How does a small helical protein hold on to a surface that mixes oily side chains with charges of both signs? It has to cover the nonpolar patches while offering the nearby charged groups something to make up for the water they lose. That is the problem posed by this largely helical site on a histidine kinase/HSP90-like ATPase domain-containing protein from Alphaproteobacteria.

Target sequence: MMAELDVKGTMHGFQDANVLISYSGYISDQTLEGISQGIKDIFESGPTKTRKSRKVFSVFVESAQNIIFYSGRRMAIEGTRDGAGYGAIFIQTTGEDAFSVLSSTIVLADKKDDFEGRLNSLMAMSDEDIDAAYEEQLMNQITGSEKGAGLGLFEIRRQVKTLSFEFEPDGEDFMLVMRADI

Our starting binder has 72 residues and meets the target mainly through its first and third helices.

Starting sequence: MNEENLYRILRKIYFLLKFEIEFNKLEPTLETIFKVLESMDENVKIQKKAIMEAFDLSEEEFLEIILEFFKQ

Predicted starting complex, target first:
Amino acid sequence: MMAELDVKGTMHGFQDANVLISYSGYISDQTLEGISQGIKDIFESGPTKTRKSRKVFSVFVESAQNIIFYSGRRMAIEGTRDGAGYGAIFIQTTGEDAFSVLSSTIVLADKKDDFEGRLNSLMAMSDEDIDAAYEEQLMNQITGSEKGAGLGLFEIRRQVKTLSFEFEPDGEDFMLVMRADI
Amino acid sequence: MNEENLYRILRKIYFLLKFEIEFNKLEPTLETIFKVLESMDENVKIQKKAIMEAFDLSEEEFLEIILEFFKQ
């Protein structure tokens, strides 16, 4: 017996949480571009200041790319460099001119400690340390001395009021949920 | 130099630029790209500078690379 989606309850939940955009499934560059149009439409019709919409979009791009590049559940797409990663992204209002970008993805069991360690290290840094670490990470990626993970997390951390994460068991693997408050 | 890392950074800059250009109803020309980049977040400016220095690119050469993304 397959589980059935509670469509009515899901829609009401999104309405209660002021969700502006939701996407769940495999996320590719083309998915990112499609969601980007939705974000643009929402902010063109609303009172949101240009700076807030730039931050929301920037955090969305970084969150989407984290899923595209690093999801533990992947799909190859012919003609693309990075294929697609399984995950979800939600954008909600949390008050007047306040927003949250939420994302989730799959983290394989054998990668969880490494991801958690990097996230904990990021969260422990002061604002001044974040700026220095960002510049160092950028140079390492340009020179080819680092693997590509992590630069986006520094960019998110630098732009938001709060960034939080949690891991939930998902079978033998984990679901990583991240919340960025703008 | 890791070519995949460079491409991912450039594509991110492209996505951010595209959003801004389209949001403001502009056309993606060299002049427009230059002006919009100058108005963008400091992270983007730092990335542009680092890439230009690492590859010995002039301003115009960097802008031409970005413009190619809009042509695809």

Each variant makes one swap in the running best and is compared with it. All structures and effects on binding are inferred from computer predictions, not measured.

## Glutamine at 19

Tell me, does F19Q gain or lose affinity for the target? It is predicted to lose affinity.

Phe19, in the binder's first helix, rests against the target's Ile39, Lys40 and Phe57. Glutamine keeps the latter two contacts and hydrogen-bonds to Lys40, but loses Ile39, while the binder's Phe23 leaves target Phe43. The new polar bonding apparently cannot replace a broad aromatic face.

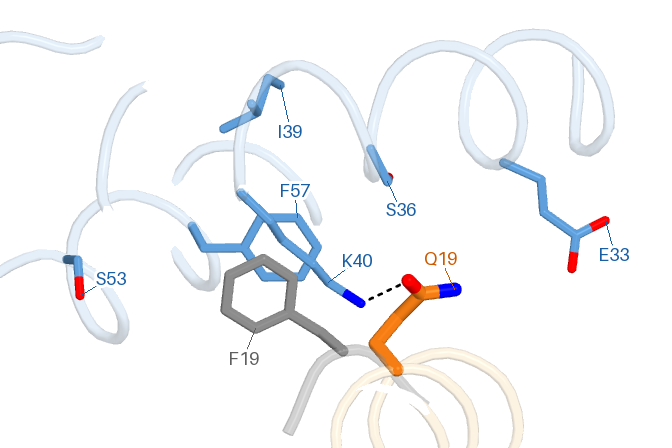
F19Q beside target Ile39, Lys40 and Phe57, with the old side chain in gray, the new one in orange and target residues in blue. Dashes in these pictures mark polar contacts in a single prediction; the text counts only contacts that most of the models share.

## Alanine at 19

Is binding diminished in the F19A variant? Yes, the prediction is that it weakens.

Alanine still touches the target's Lys40 and Phe57, but it misses Ile39, and binder Phe23 again leaves target Phe43. Since this swap adds no polar group, it suggests that losing the ring is costly in itself.

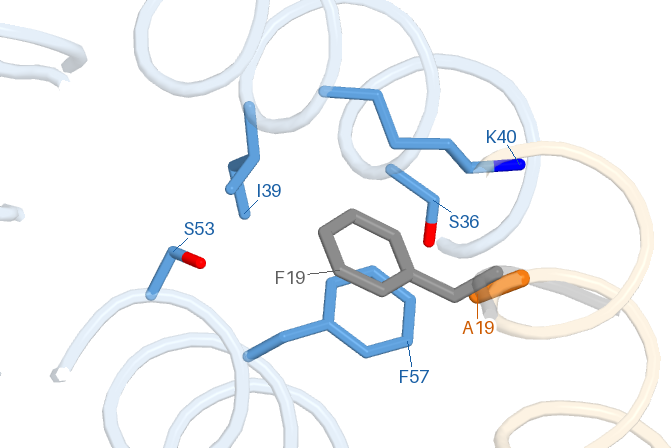
F19A with target Ile39, Lys40 and Phe57.

## Arginine at 22

Is binding preserved with E22R? No, it is expected to be reduced.

Glu22, in the first helix, forms a salt bridge with the target's Lys40. Arginine can lie along that lysine but cannot pair with it, and the bridge from binder Lys25 to target Glu44 also goes. Replacing a complementary charge with a like one is the probable cost.

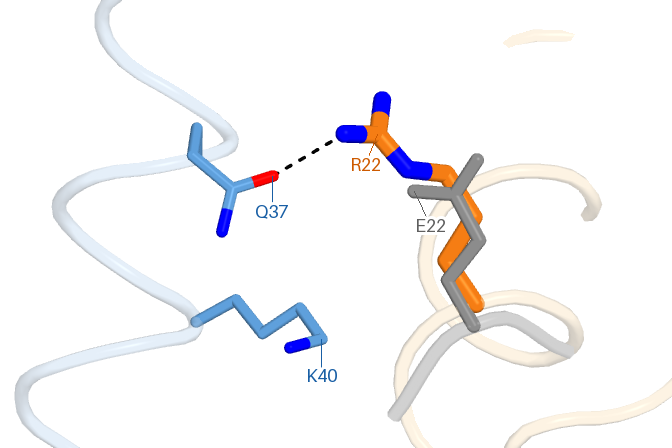
E22R with target Gln37 and Lys40.

## Tryptophan at 19

Is the effect of F19W on affinity positive, negative or null? About null, as modelled.

Tryptophan keeps phenylalanine's contacts with the target's Ile39, Lys40 and Phe57 and reaches Ser53 too. The site seems to have room for a larger aromatic ring without rewarding it, so Phe19 stays.

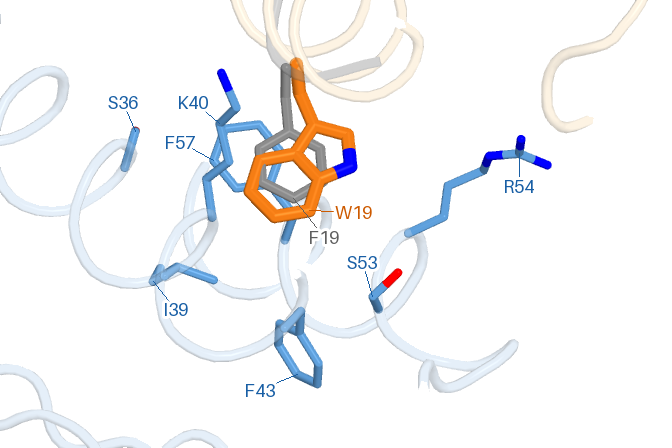
F19W among target Ile39, Lys40, Ser53 and Phe57.

## Glycine at 11

Can you tell me whether binding gets worse or better with R11G? Worse, the model predicts.

Arg11, in the first helix, lies against the target's Asp29 and forms a salt bridge with it. Glycine makes no lasting contact. It also favors a helix poorly, so the loss could come from the missing side chain, a more flexible backbone, or both.

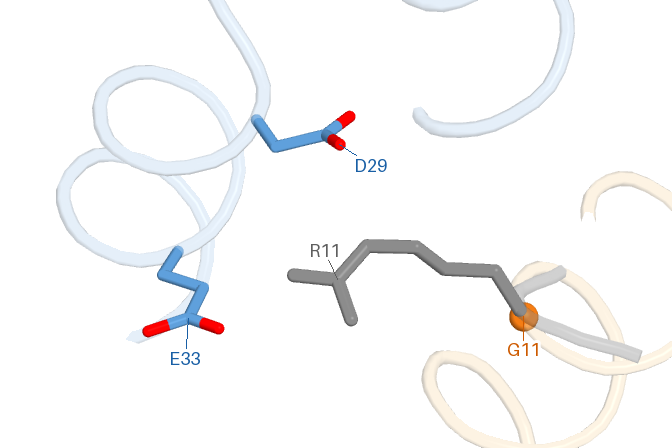
R11G near target Asp29 and Glu33.

## Lysine at 46

Does the I46K variant gain or lose affinity? It gains, according to the prediction.

Ile46, in the binder's third helix, only grazes the target's Tyr134, Glu135 and Leu138. Lysine settles against Glu135 and forms a salt bridge with it. A long, positive side chain plausibly suits this acidic spot better than a branched hydrocarbon. The gain comes even though other contacts slip, including binder Phe19 with target Ile39. I46K becomes the running best.

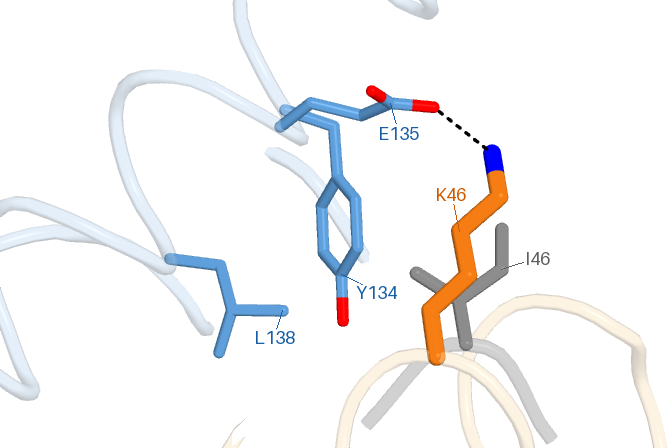
I46K alongside target Tyr134, Glu135 and Leu138.

## Threonine at 11

Is binding diminished by R11T? No, predicted binding is about the same.

Threonine gives up the salt bridge to the target's Asp29 but hydrogen-bonds to its Gln65. Meanwhile, binder Tyr7 picks up a hydrogen bond to Asp29, and binder Arg8 loses its bridge to target Asp82. Think back to glycine: arginine's charge looks replaceable, provided perhaps that a side chain still makes a polar contact. We keep Arg11.

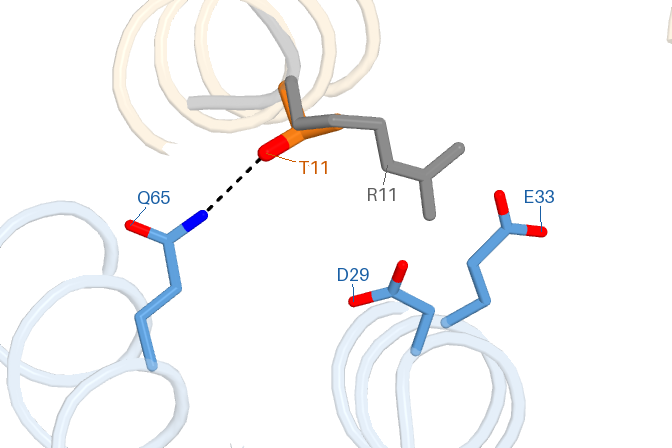
R11T with target Asp29, Glu33 and Gln65.

## Aspartate at 4

Does E4D preserve binding? Yes, in the model it is essentially preserved.

In the running best, Glu4 sits early in the first helix, near the like charge of the target's Asp82. The shorter aspartate pairs with target Arg81 instead. That sounds helpful, but binder Lys12 and Gln47 both lose their bonds to target Glu155, and the changes may cancel. Glu4 remains.

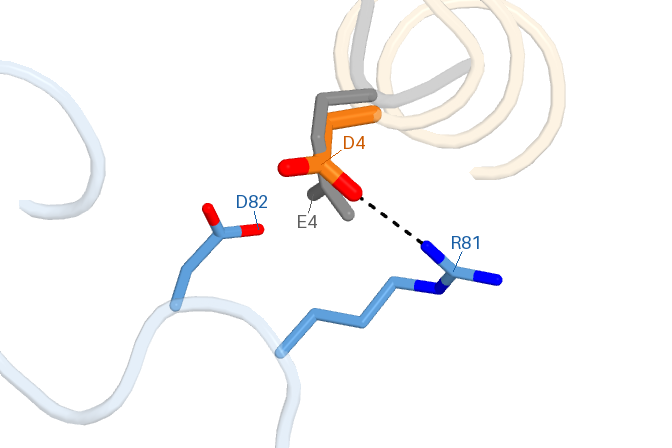
E4D beside target Arg81 and Asp82.

## Lysine at 20

Is the effect of E20K positive, negative or null? Strongly negative for predicted affinity.

Glu20, in the first helix, lies against the target's Arg54 and forms a salt bridge with it. Lysine stays just as much a neighbor, but now positive faces positive. Turning attraction into repulsion likely explains the large drop, which new contacts elsewhere do not offset.

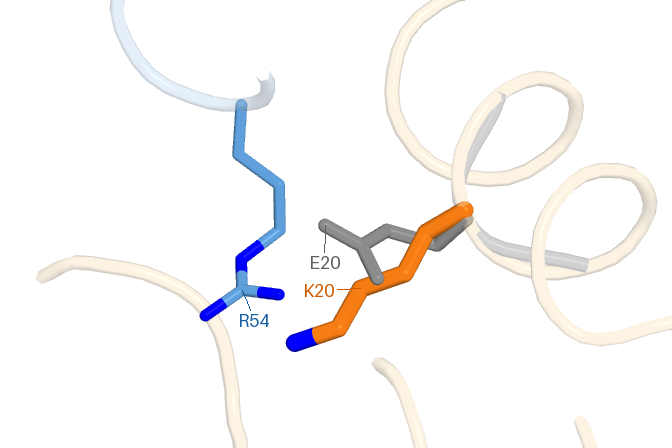
E20K next to target Arg54.

## Arginine at 25

Does binding get worse or better with K25R? Most likely neither, going by the prediction.

Lys25, in the loop after the first helix, forms a salt bridge with the target's Glu44. Arginine carries the same charge yet holds no lasting contact. This loop pairing seems to contribute little, although a new bridge from binder Glu4 to target Lys147 could mask a loss. Lys25 stays.

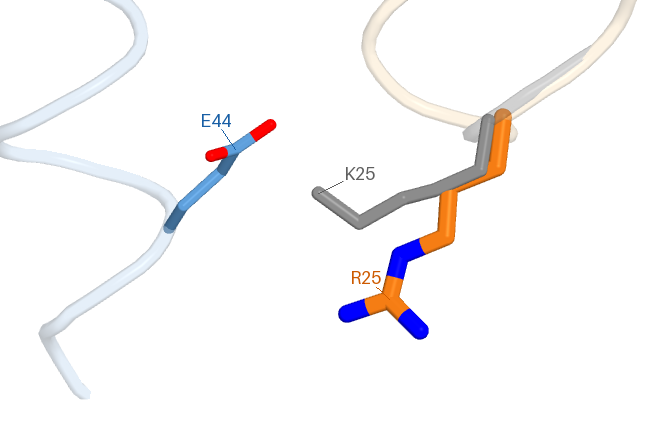
K25R near target Glu44.

## Asparagine at 8

Tell me whether R8N gains or loses affinity. It is predicted to lose a great deal.

Arg8, in the first helix, leans on the target's Phe69 and forms a salt bridge with its Asp82. Short, neutral asparagine still touches Phe69 but loses the bridge. Arginine's reach and charge together may be what matters. Be careful about blaming the bridge alone, though, because it also vanishes in R11T with no net penalty.

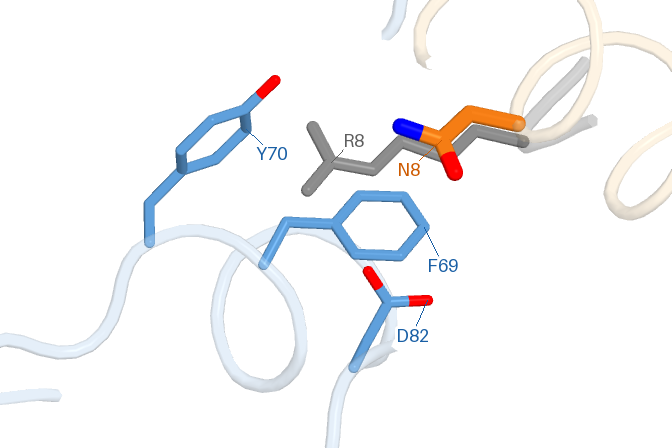
R8N with target Phe69, Tyr70 and Asp82.

## Alanine at 6

Is binding diminished in the L6A variant? No, computed binding is enhanced.

Neither leucine nor alanine at this first-helix position makes lasting contact with the target. Elsewhere, binder Phe19 reaches target Ser53, and target Glu155 trades its bridge with binder Lys12 for a hydrogen bond with binder Asn43. The smaller side chain may let the helices settle differently, but the contacts give no clear explanation. L6A joins I46K in the running best.

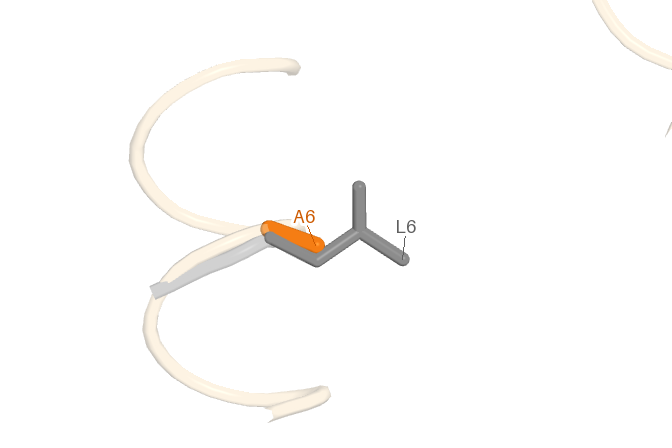
L6A, with no target residue close enough to be drawn.

## Tyrosine at 15

Is binding preserved with F15Y? Yes, it is expected to be about unchanged.

Phe15, in the first helix, lies against the target's Asp29, Leu32, Glu33 and Val61. Tyrosine keeps the last three contacts and hydrogen-bonds to Asp29. However, binder Arg11 loses its bridge to that aspartate, and binder Tyr14 its hydrogen bond to Glu33. The hydroxyl seems to exchange polar contacts without adding anything overall, so we keep Phe15.

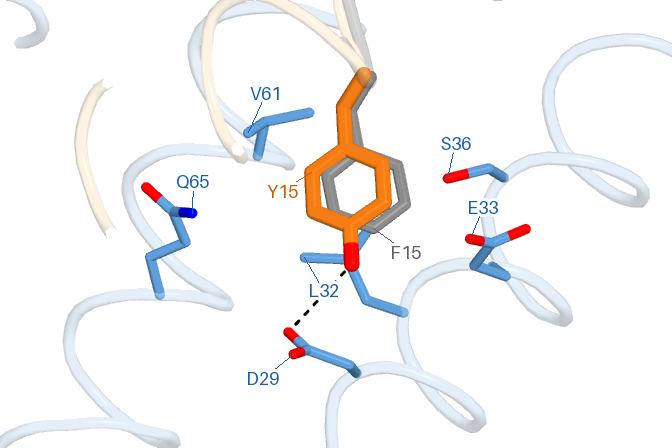
F15Y among target Asp29, Leu32, Glu33 and Val61.

## Isoleucine at 19

Is the effect of F19I on affinity positive, negative or null? The model says negative.

In the running best, Phe19 touches the target's Lys40, Ser53, Arg54 and Phe57. Isoleucine retains only Lys40 and Phe57, and new contacts from binder Phe23 do not make up for it. Being hydrophobic is apparently not enough. Glutamine, alanine and isoleucine all fall short while tryptophan holds level, which points to a need for a large, flat ring.

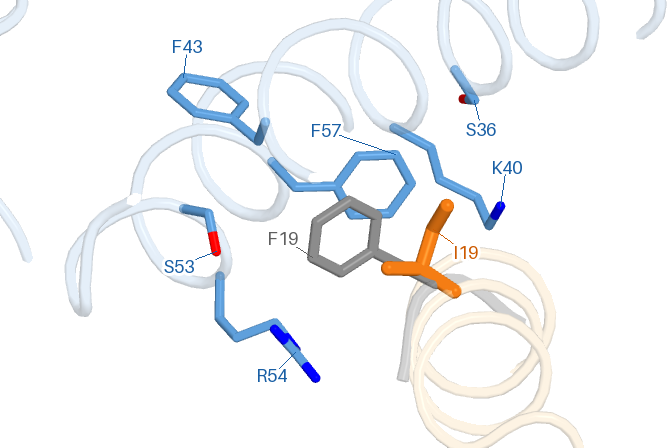
F19I with target Lys40, Ser53, Arg54 and Phe57.

## Asparagine at 15

Can you tell me whether F15N makes binding worse or better? Worse, by the prediction.

Asparagine still touches the target's Leu32 and Val61 but loses the ring's contacts with Asp29 and Glu33. A small amide is poor cover for nonpolar side chains. Since tyrosine is tolerated, the trouble is probably the missing ring more than the presence of a polar group.

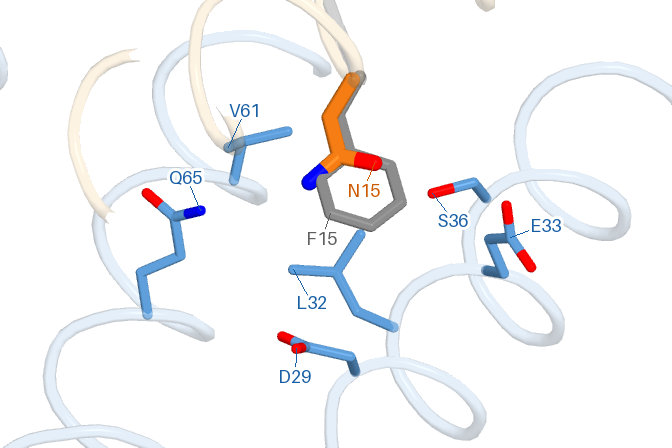
F15N with target Asp29, Leu32, Glu33 and Val61.

## Methionine at 9

Does I9M gain or lose affinity? Neither; predicted affinity is about unchanged.

Ile9, in the first helix, nestles against the target's Gln141 and Ile142. The longer, more flexible methionine keeps both contacts and extends to Leu138. Either hydrophobic side chain seems to serve, and Ile9 stays.

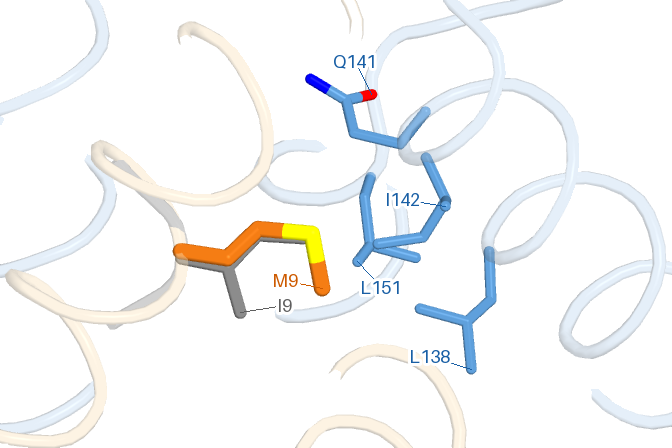
I9M near target Leu138, Gln141, Ile142 and Leu151.

## What this target wants

The best design overall is L6A+I46K. It is predicted to bind far better than the starting design, and its interface is modelled with confidence.

Final sequence: MNEENAYRILRKIYFLLKFEIEFNKLEPTLETIFKVLESMDENVKKQKKAIMEAFDLSEEEFLEIILEFFKQ

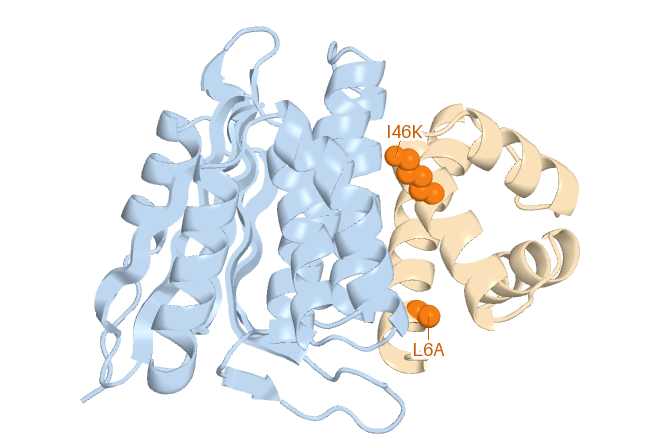
The final complex, with the target in pale blue, the binder in pale orange and the changed side chains, Ala6 and Lys46, as orange spheres.

So what do the predictions favor? The binder's first helix carries most of the interface. It needs aromatic rings at 15, over the target's Leu32 and Val61, and at 19, against the target's Lys40 and Phe57. Phenylalanine serves at both, with tyrosine at 15 and tryptophan at 19 as even trades. Position 9 accepts isoleucine or methionine. Binder Leu16 and Phe23 add nonpolar contacts, though neither is tested here.

Around those rings, the predictions favor matched charges. Above all, keep binder Glu20 opposite target Arg54, and binder Arg8 beside target Phe69 and Asp82. Keep binder Glu22 near target Lys40, and use lysine at 46 to pair the third helix with target Glu135. Away from direct contact, alanine is preferred to leucine at 6, for reasons that remain unclear.

They argue against positive charges at 20 or 22, smaller nonaromatic side chains at 15 or 19, asparagine at 8, and glycine at 11, where threonine does as well as arginine. The conservative swaps at 4 and 25 bring no predicted gain, so judge any new contact together with what shifts across the rest of the interface.